The target was a Fic family protein from Gammaproteobacteria: MCLKITKTNKGNFLSDHNGCSIIESQETLKQATPEANNYESAVLSYCMTPKNREQIQQHLGLKNREYFIKNILKPLIDASKLALTIPDKPTSPKQKFITVQTGQ

The starting binder was a nanobody, numbered sequentially along its chain: QVQLQESGGGLVQAGGSLRLSCAASGSISNLGYMGWYRQAPGKQRELVAVIIDESTYYADSVKGRFTISRDNAKNTVYLQMDSLRPEDTAVYYCNADPEDDPNVQYWGQGTQVTVSS

Folding the sequences together gives this model.
Amino acid sequence: MCLKITKTNKGNFLSDHNGCSIIESQETLKQATPEANNYESAVLSYCMTPKNREQIQQHLGLKNREYFIKNILKPLIDASKLALTIPDKPTSPKQKFITVQTGQ
Amino acid sequence: QVQLQESGGGLVQAGGSLRLSCAASGSISNLGYMGWYRQAPGKQRELVAVIIDESTYYADSVKGRFTISRDNAKNTVYLQMDSLRPEDTAVYYCNADPEDDPNVQYWGQGTQVTVSS
């Protein structure tokens, strides 16, 4: 049985049994699990030149597209660690992603 | 097979301008992304600007000072560099990333830009 959900108020932990609920999410989902840290570091190193979504996903060895986009790619973009090279056409088939350098 | 040849580098005083050119030759079908990268001594190569169709992207450190443009009839990309600063000193490389094979990239040999204070 697996896990899931977040509850009416359960804070950060969401999984599942019966009645567990809400938000287990925070640390179970986006936290600094070893895998999440390894993926972020690998993406940011790989995208020092522009890469498309498929290239990045294949570089990580991940086969589940939805998992990759929702748990890895989108969070890096939302955190401004990865940028779109064609921001005015977000769904462009030519879109590639580049690692944002903070200038340090 | 595509060859990229840069030109326009040199020595310039801070506040000055340079225009880099990168001409592509060879079996040119659709070069897709073209852009400029730079590498200063002791640093990683970093993106300066990239152009694809009518879209451009600039590193934050050069926005407002550098302009990338492209002449498709000549298969040439340009980098106009204005308000140059000593920290812009680097070897500048042209890059092309063809649409039909995203695993292939072409790089020029690089042209040195040195900005003296």

All the structures and binding effects that follow came from computation rather than experiment.

Let's begin with Y33D, in the binder's CDR1. The tyrosine lay against target T85 and K96, and hydrogen-bonded to T85 and the backbone of K94 and K96. The change was predicted to destabilize the complex greatly relative to the template, meaning the best design so far. No reliable pose emerged, perhaps because a short, charged side chain could not replace the ring's packing.

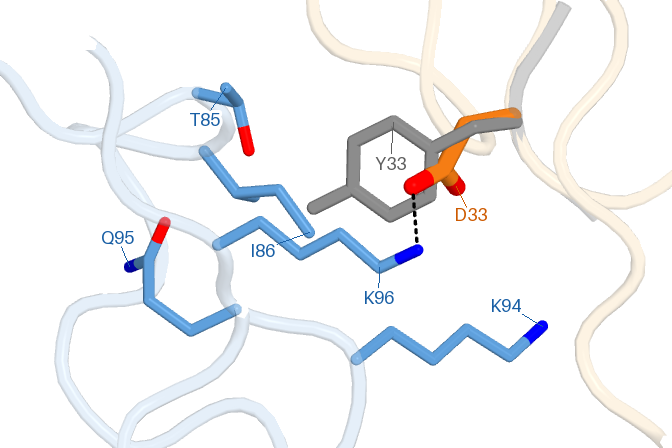
Y33D with target T85, K94 and K96, showing the old side chain in gray, the new in orange and target residues in blue. Here and below, any dashes link polar atoms that lie close in one sampled model; the discussion ignores those that don't recur across predictions.

The next variant paired Y57A in CDR2 with P102L in CDR3. Y57 rested on target A83 and I98, while the P102 backbone hydrogen-bonded to target Q55. By the score, the pair was far inferior, and its placement was uncertain. Lost packing or an altered loop could have been responsible.

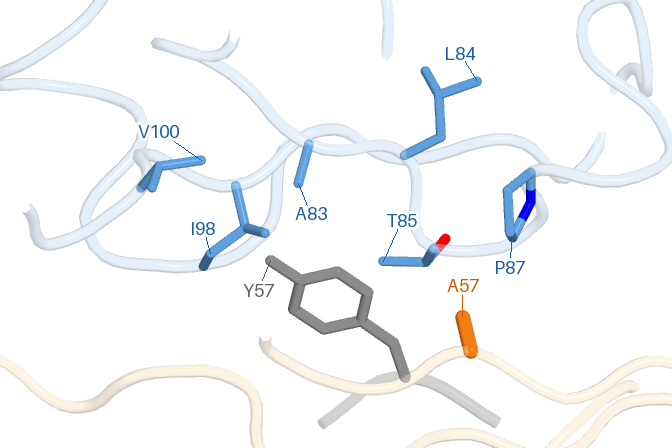
Y57A with target A83, I98 and their neighbors.

Back at the tyrosine facing target T85, K94 and K96, Y33W supplied a larger ring. This was expected to hurt, though less than aspartate. The binding geometry remained unresolved, but an aromatic surface may have preserved some of tyrosine's role.

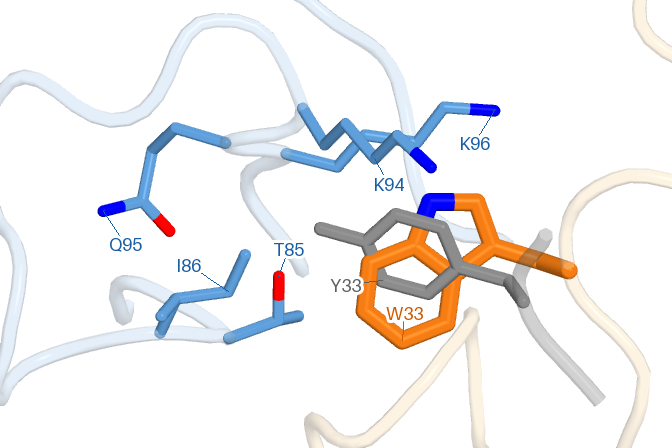
Y33W with target T85, K94 and K96.

Now consider D97T in CDR3, where the aspartate formed a salt bridge with target K96. The prediction was strong destabilization, with no dependable pose. Losing the charge was one possible cause, and threonine's branching next to the backbone was another.

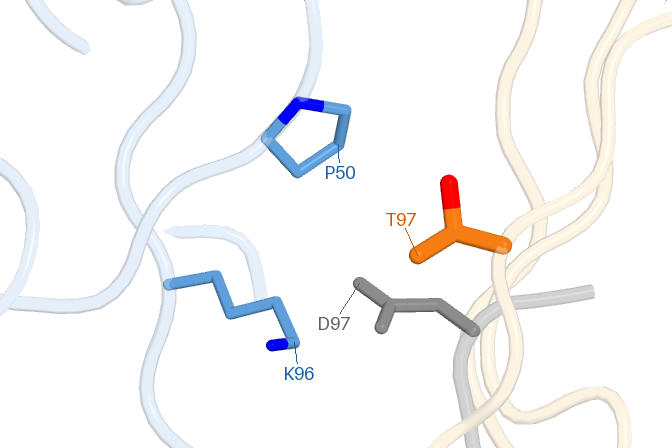
D97T with target P50 and K96.

Y33N put a small, neutral amide in place of the ring that lay on target T85 and K96. It was expected to hurt badly, and the binder could not be placed with confidence. So aspartate's problem at this position had probably gone beyond charge, since both changes removed the ring.

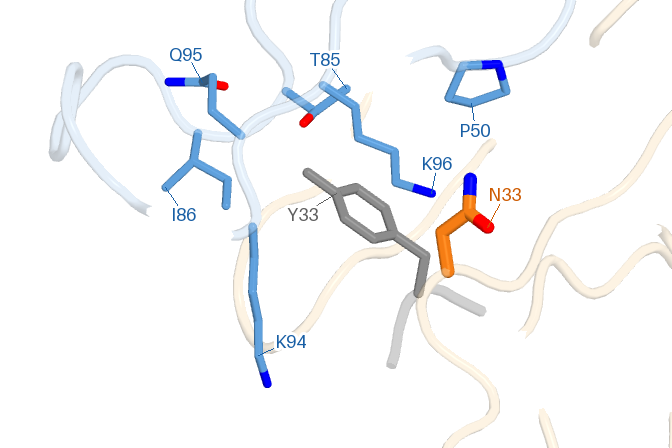
Y33N with target P50, T85, K94 and K96.

Y33V then came together with S55L in CDR2. Besides the tyrosine's contacts, this involved a serine that touched target I86 and hydrogen-bonded to target D88. The variant was far inferior by the score and gave no trustworthy structure. That fitted a need for the ring, although S55L may have contributed.

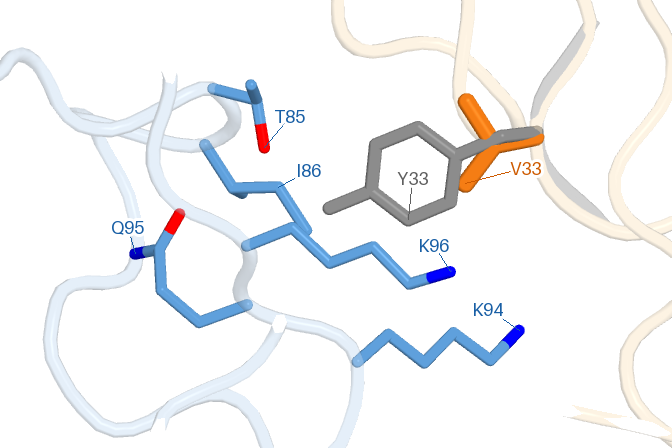
Y33V laid onto the template's pose, with target T85, K94 and K96.

I52V trimmed one carbon from a CDR2 side chain that touched target I86 and K94. This was predicted to stabilize the complex, and the variant became the template. Valine kept the I86 contact and gave up K94. The smaller hydrophobic group may have let the loop settle more comfortably.

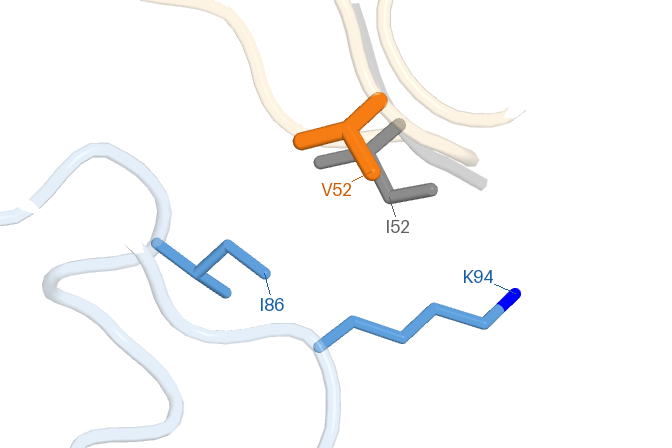
I52V with target I86 and K94.

On that template, Q105 in CDR3 touched and hydrogen-bonded to target T49, and Q105E gave it a negative charge. A large destabilization was predicted. With no convincing pose to inspect, the contacts offered no explanation.

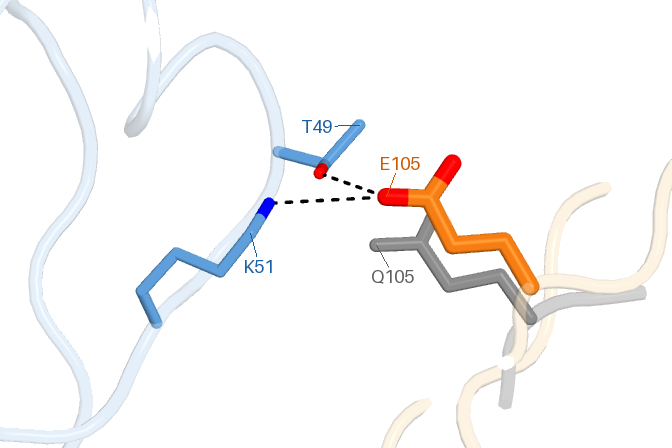
Q105E with target T49 and K51.

What about D97N, which neutralized the aspartate paired with target K96? It was superior by the score and was carried forward. N97 only grazed target Q55, but the interface shifted around it. Binder Y37 gained packing and a backbone hydrogen bond at target M48, and binder V50 met target P50. Meanwhile, binder Y33 lost its contacts with target T85 and the K94 backbone. The salt bridge was apparently dispensable. Asparagine kept aspartate's shape where threonine had not, which may explain their opposite outcomes.

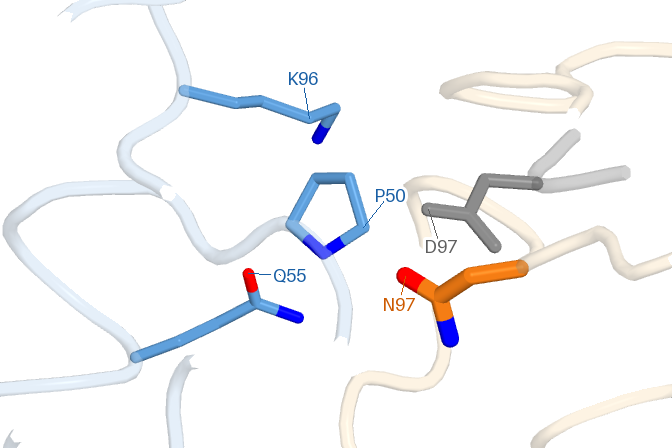
D97N with target P50, Q55 and K96.

N30R and L31F changed two CDR1 residues that had no consistent contact with the target. Together they were expected to help, and both joined I52V and D97N in the template. Neither new side chain engaged the target steadily either. An effect on loop shape was conceivable, but the contacts did not explain the gain, and neither change could be credited alone.

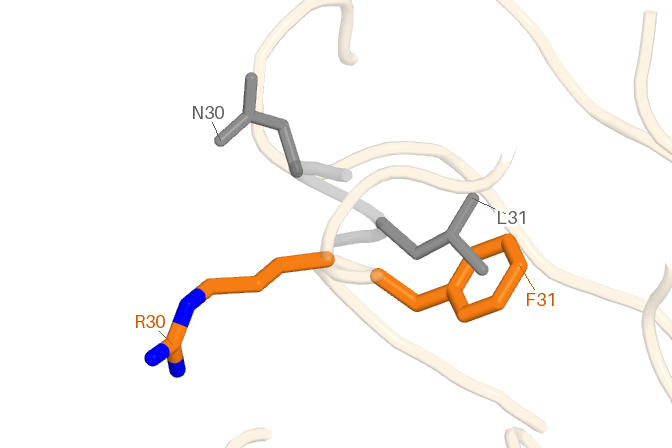
N30R and L31F, with no target residue near enough to draw.

Y57V replaced the ring resting on target A83 and I98 with a short, branched side chain. The variant was inferior by the score. Valine touched target T85 instead, and binder V50 picked up I98. However, binder L47 lost its backbone hydrogen bond to target Q101, and binder V52 lost contact with target K96. Valine probably lacked the reach to cover tyrosine's hydrophobic patch.

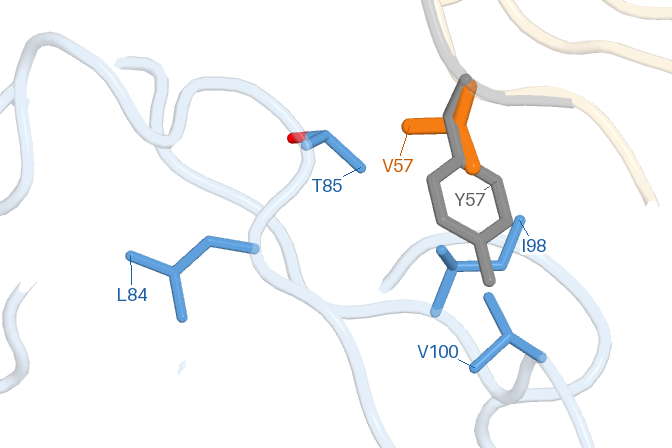
Y57V, with the old binder laid onto the new pose, beside target L84, T85, I98 and V100.

In CDR3, D101N removed a charge from a residue without a lasting target contact. Predicted stability was essentially unchanged, so the template stayed. The asparagine found no steady partner either, suggesting that this charge mattered little.

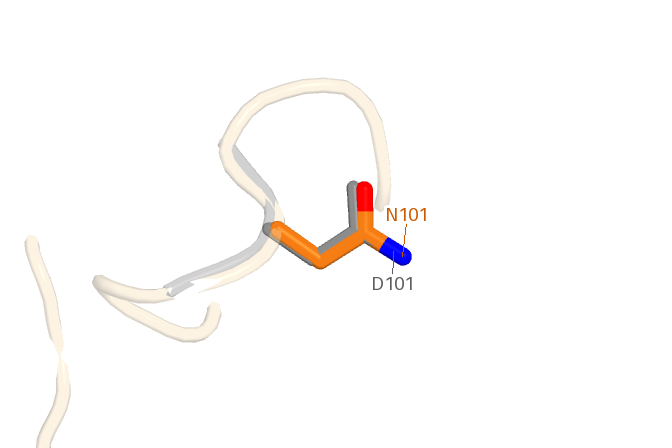
D101N, with no target residue close enough to show.

Y57V and Q105E then appeared together, altering the ring on target A83 and I98 and the amide bonded to target T49. By the score this was about a tie, and the pair was not kept. V57 again touched target T85, while E105 retained the T49 contacts and added a salt bridge to target K51. Because Y57V alone had been inferior on this template, the glutamate seemed to compensate, plausibly through that bridge. Its poor showing on an earlier template suggested that its value depended on the surrounding sequence.

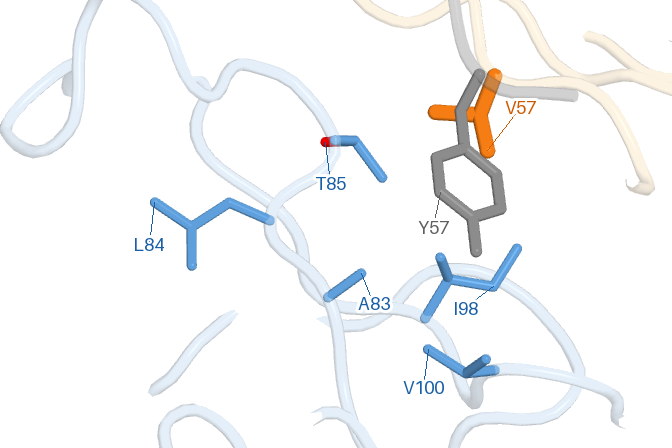
Y57V with target A83, T85 and I98.

V104L lengthened a CDR3 side chain that made no regular contact with the target. It was expected neither to help nor to hurt, and it was left behind. Leucine also failed to engage, so its extra carbon presumably had nothing on the target to cover.

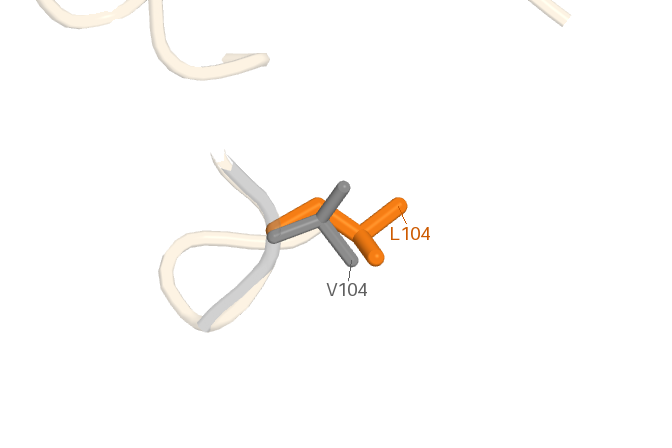
V104L, with no target residue within drawing range.

Y33W returned on the current template, where the tyrosine now lay against target P50 and K96. The change was predicted to destabilize the complex. Tryptophan kept both contacts, reached target T49 and hydrogen-bonded to the P50 backbone, but binder L47 lost its backbone bond to target Q101. Accommodating the bulkier ring may have cost more elsewhere than it gained locally.

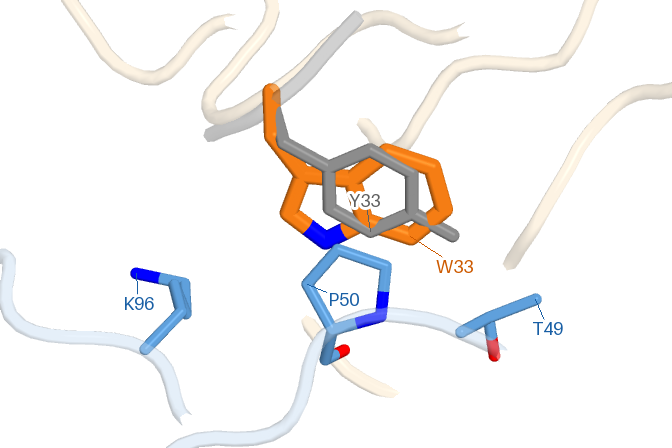
Y33W with target T49, P50 and K96.

N95Y introduced a ring where a CDR3 asparagine only brushed target T49. It was expected to hurt, and the template stood. The new tyrosine packed against target T49 and P50, and binder Y33 recovered its contacts with target T85 and the K94 backbone. In exchange, binder V50 left target P50, and binder V52 left target T85 and K96. The added bulk seemed to displace useful CDR2 packing.

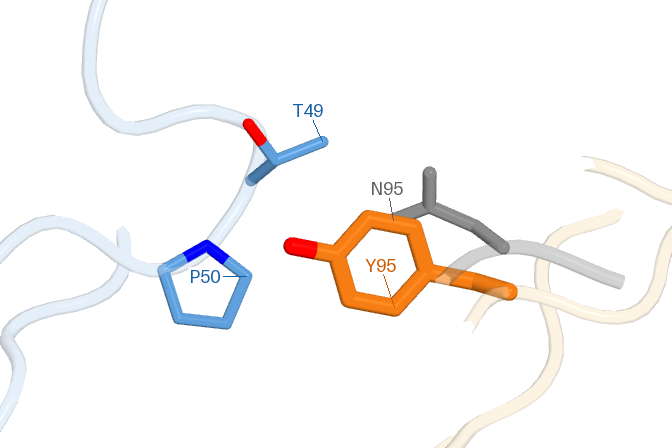
N95Y with target T49 and P50.

The best design overall therefore carried N30R, L31F, I52V and D97N. It was far superior to the start by the score, and its interface was confidently predicted: QVQLQESGGGLVQAGGSLRLSCAASGSISRFGYMGWYRQAPGKQRELVAVIVDESTYYADSVKGRFTISRDNAKNTVYLQMDSLRPEDTAVYYCNANPEDDPNVQYWGQGTQVTVSS

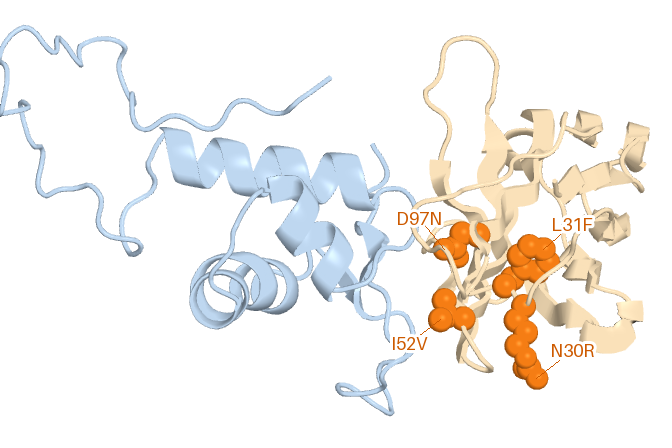
The final complex, with the target in pale blue, the binder in pale orange and side chains that differ from the start as orange spheres.

So what did this target want? The predictions favored tyrosine at binder position 33, against target P50 and K96, and at 57, over target A83 and I98. They preferred a compact valine at binder 52, against target T85, I86 and K96, and a neutral asparagine at binder 97. Binder R30 and F31 were favored as a pair, without steady target contact.

Other contacts completed the modelled interface. The binder's framework placed Y37 on target M48 and T49, W107 on T49, and L47 on I98. In CDR2, V50 and S55 touched target P50 and I86 respectively, and acidic D53 paired with target K94. In CDR3, the P102 backbone and N103 hydrogen-bonded to target Q55, and Q105 to target T49.

On the binder, the predictions argued against shrinking either key tyrosine, putting tryptophan at 33 or tyrosine at 95, and using threonine at 97. Glutamate at 105 was a risk that depended on context. Above all, they favored side chains that fitted the whole interface over those that merely added contacts of their own.